# Mutating an antibody against acyl-CoA thioesterase

The target is acyl-CoA thioesterase: MIEPEQIVERRTEIVFPNDANHHGTLFGGKALAMMDIVAGIAAARAFRRTFVTASMDRIDFRAPIKVGEFAETIARIAKVGRTSVTLEVELWAENPANGERRLATVGTFVMVAVDKDGHPTPLR

The starting antibody Fv, with its heavy (H:) and light (L:) chains each numbered sequentially, is: VH: QVQLQQSGPGLVKPSQTLSLTCTVAGGSSSISDDWYSWIRQPAGKGLEWIGRIYNGEWTKYNPSLKSRVTISVDTSKNQFSLRLSSVTAEDTAVYYCARRDDKKPIPLGVMDVWGKGTTVTVSS VL: AIRMTQSPSSLSASVGDRVTITCQASQDIHSELNWYQQKPGKAPKLLIYVANILHTGVPSRFSGSGFGTDFTFTISSLQPEDIATYYCQQRQNLFKTFGQGTKLEIK

Predicted structure:
């Protein structure tokens, strides 16, 4: 059974130049896309349903992530509603040279289960 | 900003049930929408996590106390409560309630808002 | 349950010293560690969360580091107001666990 607060997805990627601006830092929009993808995978794996992102709330960009660093996305279930799952998502930067980590971005993602017509549907 | 106001008796007789209440004030979210925890500290000793309630219904308790602990909410009073049954002198401690702030993106399981504590003595 | 072991149990240091406290988890907790300060008669106060993020309003002389099982809390230049007991706490699983505490005193 899926329980709130449980980590349900974790994913690590290297930041490549094509994901970054000319200053060598990951685009904020790409960071959000990475977090959204992990939130969607987490919801789909937990409930075996089709989900759409209904909202992204309380996004806080705390630190940049540089080209060549490791970016790790961690999703936790924060709430299970009738048709929705709320995920708290953390994006971490890791310096590959020394393993030091910093929290780069956090946010809340509301994923809504939908039927084949795109309408919200109960999770059970 | 959210504040926690503790109440409950400071003296309990052995074998009885300890009952404490924590009232949530100044927050913007409903008590049924986040997680709340209880922690205790015997005099001169360390902090012991008792348990938490999440979204008003999902409980987790310290395994060493699980058979004697109940945490519940009363949404009409914006309160969450601790009941600890069959108390002994070993349950004498300062009891704290805690949660995260709802004004900042603070992750689950981080306790940055604490009650002031209630000293409970178990004595005949 | 995940056990959290702090070292040392107590220490004395002079104002201006660099102070280091360690916390070891009995199993991998990734970066899921918080540090709290507790002064006598007061509730604990969050200093650092998720291993190395300084809570709002916490002085920059405080820092944290670590990943996996071994974590370090540092005060770069000890101040008189830093006399307290310090606790680590893990949030990796649903059963939150505190370290036993480290009592810090000024010589």
């Amino acid at each position: 059974m899926i329980e709130p607060e449980q980590i349900v997805e974790r994913r690590t990627e290297i930041v490549f130049p094509n994901d970054a601006n000319h200053h060598g830092t990951l685009f904020g929009g790409k960071a959000l896309a990475m977090m959204d993808i992990v939130a969607g995978i987490a919801a789909a794996r937990a409930f075996r349903r089709t989900f759409v992102t209904a909202s992204m709330d309380r996004i806080d960009f705390r630190a940049p992530i540089k080209v060549g660093e490791f970016a790790e996305t961690i999703a936790r279930i924060a709430k299970v509603g009738r048709t929705s799952v709320t995920l708290e998502v953390e994006l971490w930067a890791e310096n590959p040279a020394n393993g030091e980590r910093r929290l780069a971005t956090v946010g809340t993602f509301v994923m809504v289960a939908v039927d084949k017509d795109g309408h919200p549907t109960p999770l059970r | 900003q959210v504040q926690l106001q503790q109440s409950g008796p400071g003296l309990v007789k052995p074998s009885q049930t300890l009952s404490l209440t924590c009232t949530v004030a100044g927050g913007s979210s409903s008590i049924s929408d986040d997680w709340y925890s209880w922690i205790r500290q015997p005099a001169g000793k360390g902090l012991e996590w008792i348990g938490r309630i999440y979204n008003g219904e999902w409980t987790k308790y310290n395994p060493s106390l699980k058979s004697r602990v109940t945490i519940s909410v009363d949404t009409s009073k914006n309160q969450f409560s601790l009941r600890l049954s069959s108390v002994t002198a070993e349950d004498t401690a300062v009891y704290y309630c805690a949660r995260r702030d709802d004004k900042k993106p603070i992750p689950l399981g981080v306790m940055d808002v604490w009650g002031k504590g209630t000293t409970v003595t178990v004595s005949s | 349950a995940i056990r959290m072991t702090q070292s040392p149990s107590s220490l004395s240091a002079s104002v201006g010293d660099r102070v280091t406290i360690t916390c070891q988890a009995s199993q991998d907790i990734h970066s899921e560690l918080n540090w709290y300060q507790q002064k006598p008669g007061k509730a604990p106060k969050l200093l650092i969360y998720v291993a190395n993020i300084l809570h709002t309003g916490v002085p920059s002389r405080f820092s944290g580091s670590g990943f996996g099982t071994d974590f370090t809390f540092t005060i770069s230049s000890l101040q008189p107001e830093d006399i307290a007991t310090y606790y680590c706490q893990q949030r990796q699983n649903l059963f939150k666990t505190f370290g036993q505490g480290t009592k810090l005193e000024i010589k």

Every structure and binding outcome here is computed by a model, not measured.

## H:R52K + H:N55S

Does H:R52K + H:N55S make the starting design, our first reference, a weaker binder? No, it is predicted to be about equivalent, and the reference stays.

In CDR-H2, H:Arg52 forms salt bridges with target Glu3 and Glu5 and hydrogen-bonds to the Pro4 backbone. Lysine keeps only the Glu5 bridge. Serine loses H:Asn55's bond to the target's Ala78 backbone. Elsewhere, L:Ser31 loses its bond to target Arg101, while L:Glu32 is no longer close to the like charge of target Glu90, so losses and relief may offset each other.

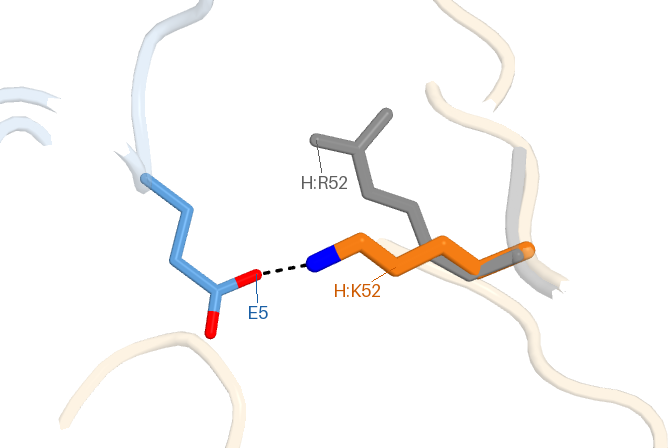
H:R52K near target Glu5, with the old binder laid onto the new pose; close-ups show old side chains in gray, new ones in orange and target residues in blue. Throughout, dashed lines are the polar contacts of just the one model drawn; the text counts only contacts that most of the models share.

## L:S31A

Does L:S31A improve binding? No, predicted binding is worse.

In the reference, L:Ser31 of CDR-L1 hydrogen-bonds to target Arg101. Alanine lacks the hydroxyl, and the mutant cannot be placed confidently on the target. A small polar group may suit this spot, though the previous mutant lost the same bond at no net cost.

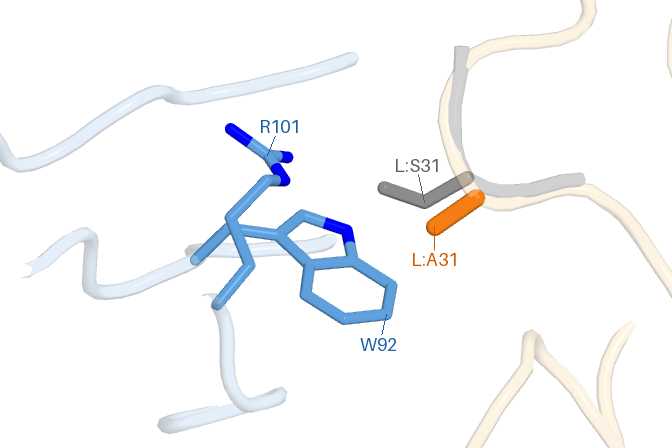
L:S31A beside target Trp92 and Arg101.

## L:I53F

Can we make L:I53F without losing binding? No, binding is expected to drop.

L:Ile53 in CDR-L2 rests against Leu103 on a target strand. With phenylalanine, the modelled arrangement becomes uncertain. Both side chains are hydrophobic, so the ring's size or shape is the likelier problem.

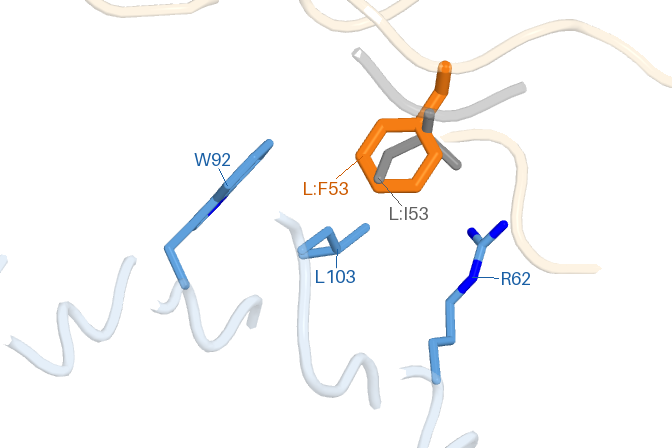
L:I53F with target Arg62, Trp92 and Leu103.

## H:P107H + H:L108K

With H:P107H + H:L108K, is binding tightened or loosened? Greatly loosened, by the look of the prediction.

In CDR-H3, H:Pro107 grazes target Glu88 and Glu90, while H:Leu108 lies against Glu5, Ala78 and Glu88. No reliable binding geometry emerges for the mutant. Lysine might seem suited to these acids, but burying a charge is costly, and removing proline may relax the loop. Either could be responsible.

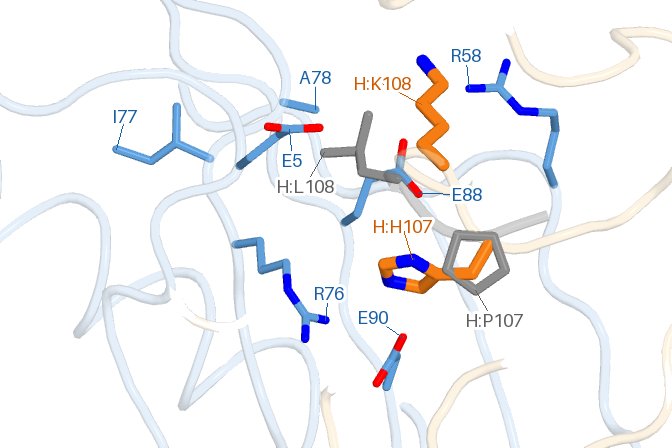
H:P107H + H:L108K among target Glu5, Ala78, Glu88 and Glu90.

## H:Y54L + H:I106P

Might H:Y54L + H:I106P weaken binding? On the contrary, it is predicted to be much stronger, and this mutant becomes the reference.

H:Tyr54 in CDR-H2 touches target Pro4 and Ala78 and hydrogen-bonds to the Ala78 backbone. Leucine retains only Pro4. In CDR-H3, H:Ile106 brushes target Glu88, whereas proline makes no lasting contact. Target Val80 gains a backbone hydrogen bond from H:Asn55 and packing from H:Trp58. Packing is lost between H:Trp58 and target Glu3, H:Pro105 and target Val106, and H:Leu108 and target Glu88.

These contacts do not readily explain so large a gain. Leucine may let CDR-H2 settle differently, or proline may stiffen CDR-H3, but neither is tested alone.

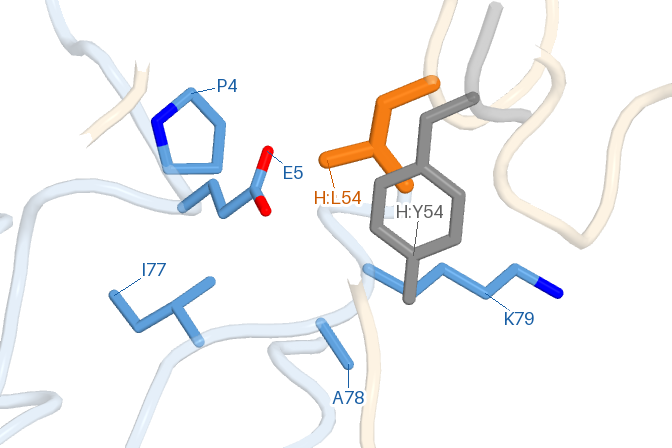
H:Y54L near target Pro4, Ala78 and Lys79.

## L:L94F + L:K96N

Does L:L94F + L:K96N help the antibody bind? No, it binds far worse in the model.

These CDR-L3 residues meet the target's acidic N-terminal loop: L:Leu94 lies along Glu3, Glu5 and Gln6, and L:Lys96 forms a salt bridge with Glu5. The mutant's placement is unreliable. Neutral asparagine cannot replace the charge pair, and phenylalanine may crowd the loop.

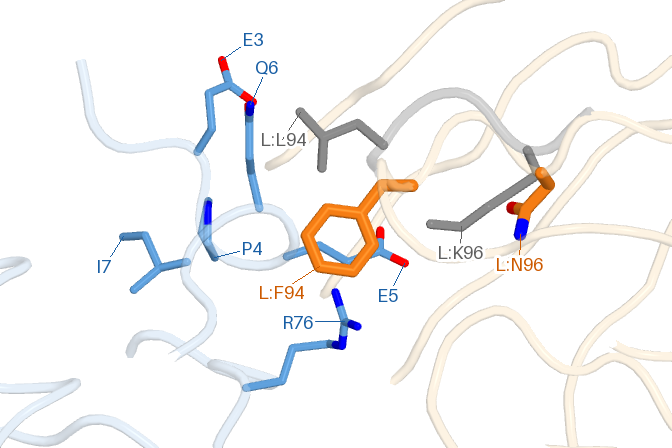
L:L94F + L:K96N laid onto the earlier design's pose, with target Glu3, Glu5 and Gln6.

## H:L108K + L:S31G

Can we introduce H:L108K + L:S31G and keep binding intact? No, a steep drop is predicted.

H:Leu108 now presses against target Glu5 and Ala78, and its backbone hydrogen-bonds to Glu88. Lysine puts a charge into that contact, while glycine removes the L:Ser31 hydroxyl that reaches target Arg101. The model settles on no convincing complex. Both mutants carrying H:L108K fare very poorly, but each includes another mutation.

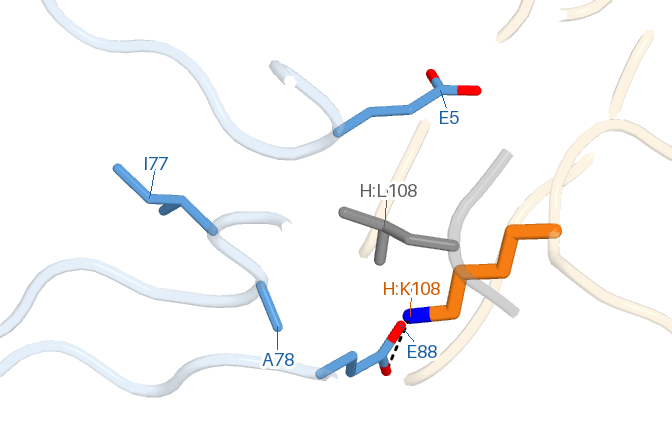
H:L108K with target Glu5, Ile77, Ala78 and Glu88.

## H:L54I + L:S31T

Does H:L54I + L:S31T tighten or loosen the grip? The prediction has it much looser.

Isoleucine still contacts target Pro4, as H:Leu54 does, but threonine only skims target Arg101, without serine's hydrogen bond. H:Trp35 loses its bond to target Glu5, while H:Trp58 regains contact with Glu3. Both new side chains branch close to the backbone, which may shift the loops even though the chemistry hardly changes.

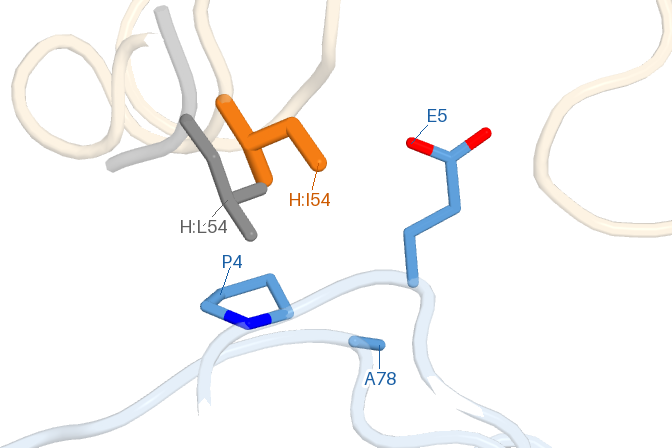
H:L54I beside target Pro4, Glu5 and Ala78.

## H:R52N + H:K60W

Would H:R52N + H:K60W leave us with a weaker binder? Yes, a far weaker one, as modelled.

H:Arg52 pairs with target Glu5, and H:Lys60, also in CDR-H2, both leans on Glu3 and forms a salt bridge with it. The mutant has no dependable predicted position. Removing two positive charges opposite an acidic loop is a plausible cause, as is tryptophan's bulk.

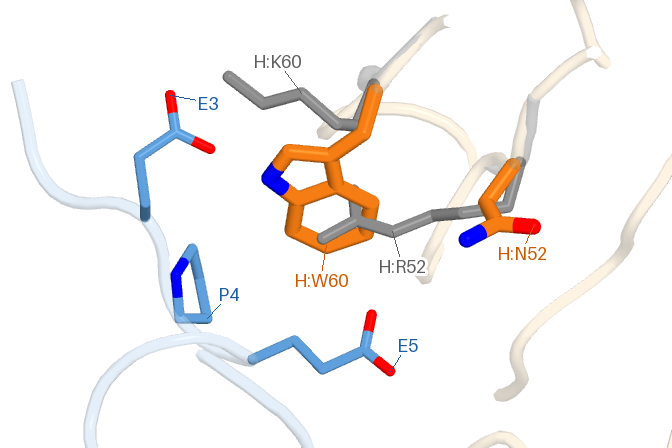
H:R52N + H:K60W laid onto the earlier design's pose, with target Glu3, Pro4 and Glu5.

## H:W58Y

Is binding better with H:W58Y? No, computed binding goes down.

H:Trp58 in CDR-H2 spans target Pro4, Val80 and Arg124, while tyrosine touches only Pro4. The broad double ring apparently bridges parts of the target that a single ring cannot reach together.

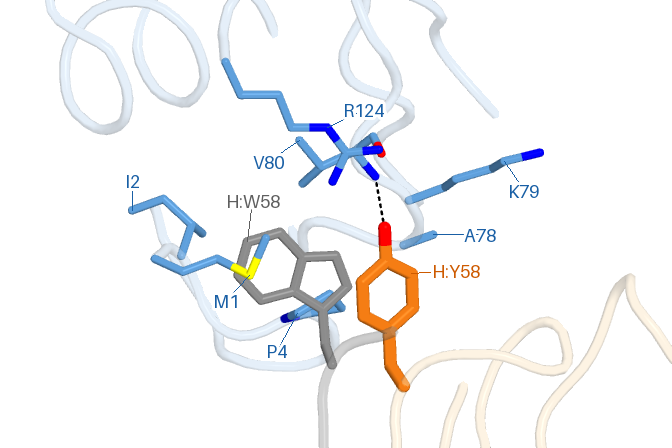
H:W58Y with target Pro4, Val80 and Arg124.

## H:K60Y + L:N52F

Can we adopt H:K60Y + L:N52F without sacrificing binding? No, it is expected to fall sharply.

Tyrosine cannot form H:Lys60's salt bridge with target Glu3. In CDR-L2, phenylalanine cannot make L:Asn52's hydrogen bond to the target's Arg101 backbone. With two polar links exchanged for rings, the complex is no longer modelled with confidence, and this pair alone cannot show which matters more.

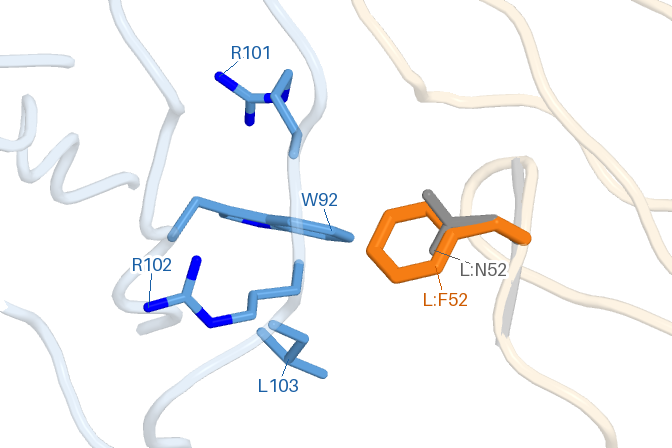
L:N52F laid onto the earlier design's pose, near target Trp92, Arg101 and Leu103.

## H:L108F + L:S31T

With H:L108F + L:S31T, is the hold tighter or looser? Far looser, the model suggests.

Phenylalanine may be too large for H:Leu108's place against target Glu5 and Ala78, and the mutant's position is left unresolved. However, threonine again replaces the serine that bonds to target Arg101. It also appears in an earlier large loss, so the ring cannot be singled out.

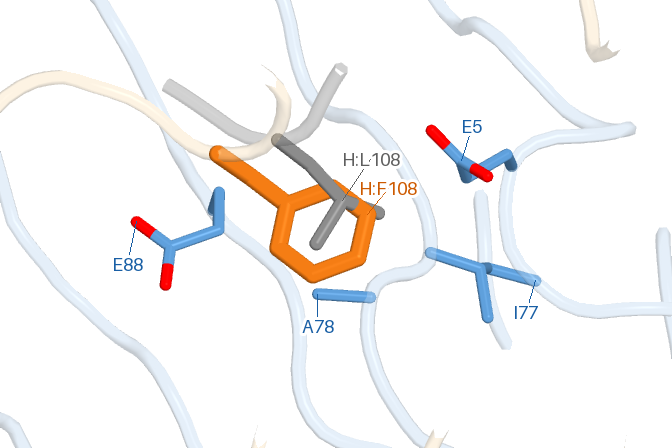
H:L108F with target Glu5, Ile77, Ala78 and Glu88.

## L:S31K

Does L:S31K make this a weaker binder? Yes, weaker in the prediction.

Lysine trades serine's hydrogen bond to target Arg101 for a salt bridge with Glu72 and packing against Trp92 and Arg101. H:Pro107 also gains contact with target Glu90. The added contacts do not account for the loss. Taken with alanine, glycine and threonine, the result suggests that serine's combination of small size and hydroxyl fits best.

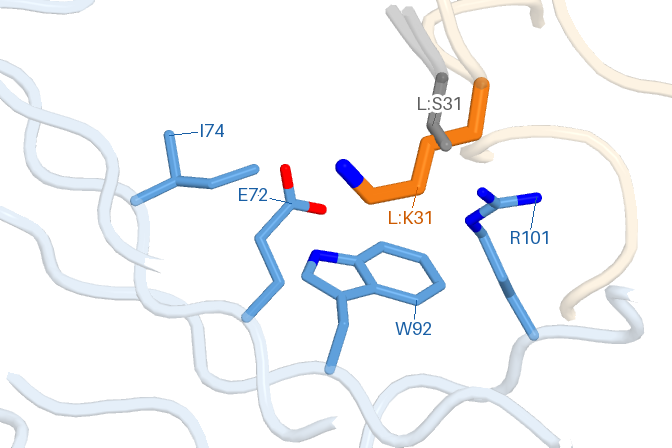
L:S31K among target Glu72, Trp92 and Arg101.

## H:R100H

Does H:R100H strengthen binding? No, predicted binding is far worse.

H:Arg100 in CDR-H3 forms a salt bridge with Glu88 on a target strand. Histidine is shorter and mostly neutral at physiological pH, and the model finds no trustworthy fit for it. This single mutation suggests that the position needs arginine's reach, its charge, or both.

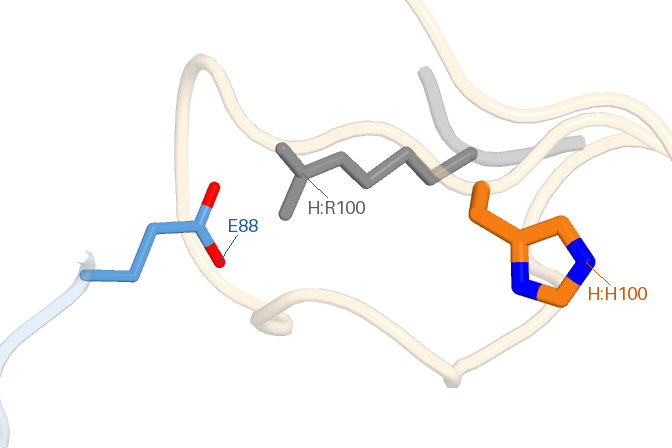
H:R100H laid onto the earlier design's pose, with target Glu88.

## H:K60Y

Can we make H:K60Y alone without losing binding? No, a large drop is expected.

Tyrosine removes the charge that H:Lys60 offers target Glu3, and the binding arrangement becomes doubtful. This mutation is enough to cause a large loss, so the earlier pairing with L:N52F says little about L:Asn52. Both rings tried here point to a preference for a flexible, positive side chain.

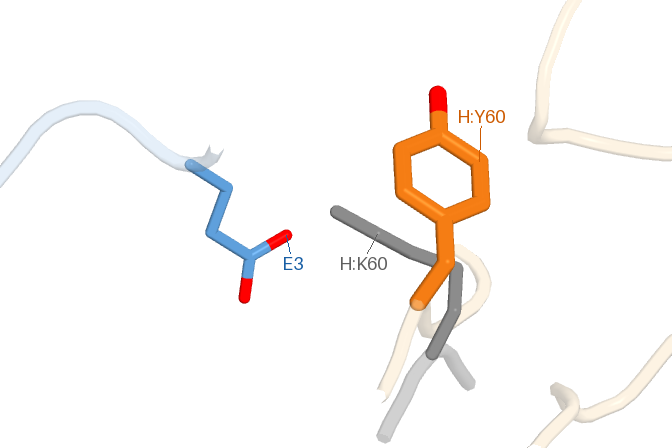
H:K60Y beside target Glu3.

## L:I53T

With L:I53T, is binding tightened or loosened? Tightened, according to the model, and this mutant becomes the reference.

L:Ile53 sits against target Trp92 and Leu103. Threonine only brushes Arg62 and Leu103, while H:Pro107 gains packing on target Glu90. Since phenylalanine does worse here, a smaller, more polar side chain may let the surrounding interface settle more comfortably.

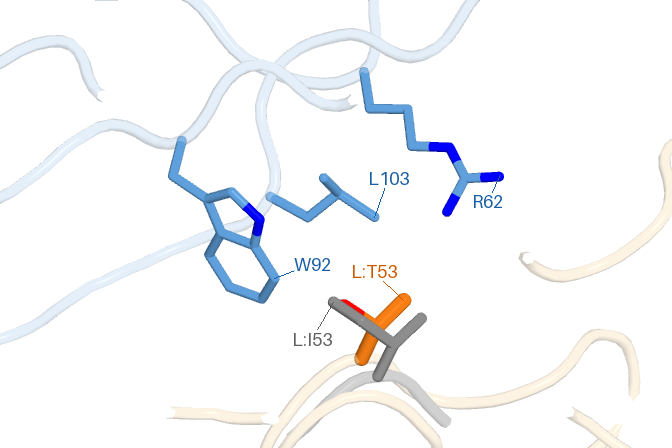
L:I53T with target Arg62, Trp92 and Leu103.

## H:K103D + L:H30Y

Might H:K103D + L:H30Y weaken binding? Yes, the computed loss is large.

Neither lysine nor aspartate at H:103 in CDR-H3 keeps a steady hold on the target, and tyrosine lies against target Arg10 just as L:His30 does in CDR-L1. The contacts leave this result unexplained. Reversing a charge near an acidic surface could matter at a distance, but the two mutations are not separated.

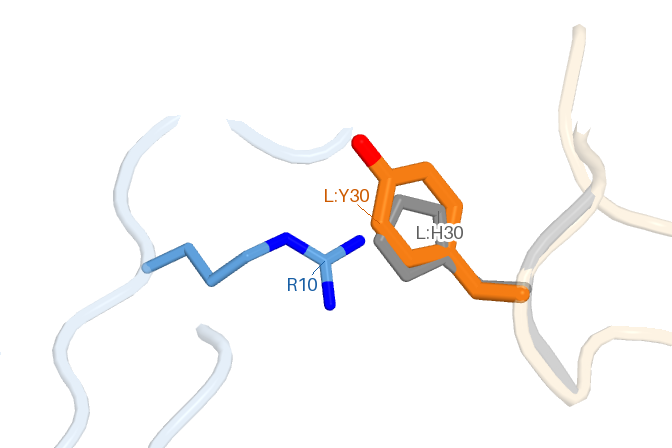
L:H30Y beside target Arg10.

## What this target wants from a binder

The best design carries H:Y54L + H:I106P + L:I53T. It has a confidently modelled interface and is predicted to bind far better than the start.

Its sequence is: VH: QVQLQQSGPGLVKPSQTLSLTCTVAGGSSSISDDWYSWIRQPAGKGLEWIGRILNGEWTKYNPSLKSRVTISVDTSKNQFSLRLSSVTAEDTAVYYCARRDDKKPPPLGVMDVWGKGTTVTVSS VL: AIRMTQSPSSLSASVGDRVTITCQASQDIHSELNWYQQKPGKAPKLLIYVANTLHTGVPSRFSGSGFGTDFTFTISSLQPEDIATYYCQQRQNLFKTFGQGTKLEIK

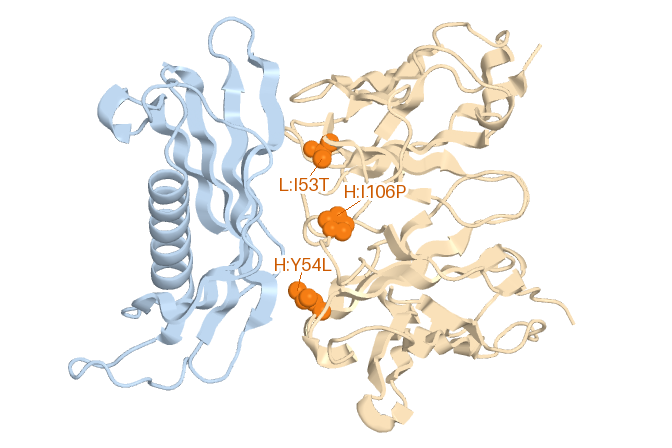
The whole final complex, with the target in pale blue, the binder in pale orange and side chains that differ from the start as orange spheres.

The predictions favor positive side chains opposite the target's glutamates. Single mutations support H:Lys60 at Glu3 and H:Arg100 at Glu88 most directly. H:Arg52 and L:Lys96 both pair with Glu5, though they are changed only in double mutants, and lysine appears tolerable at H:52. Untested salt bridges also join H:Asp33, L:Glu32 and L:Arg91 to target Lys79, Arg76 and Glu90, respectively.

For packing, the predictions favor the broad ring of H:Trp58 across target Pro4 and Val80. H:Leu54 against target Pro4 is favored together with H:Pro106, and keeping H:Leu108 against Glu5 and Ala78 looks prudent. Near target Trp92, Arg101 and Leu103, small polar residues do best: L:Ser31 and L:Thr53.

The predictions argue against neutralizing H:60 or H:100, shrinking H:58, or putting bulk at L:31 or L:53. They also caution against trusting a substitution simply because it looks conservative or adds contacts.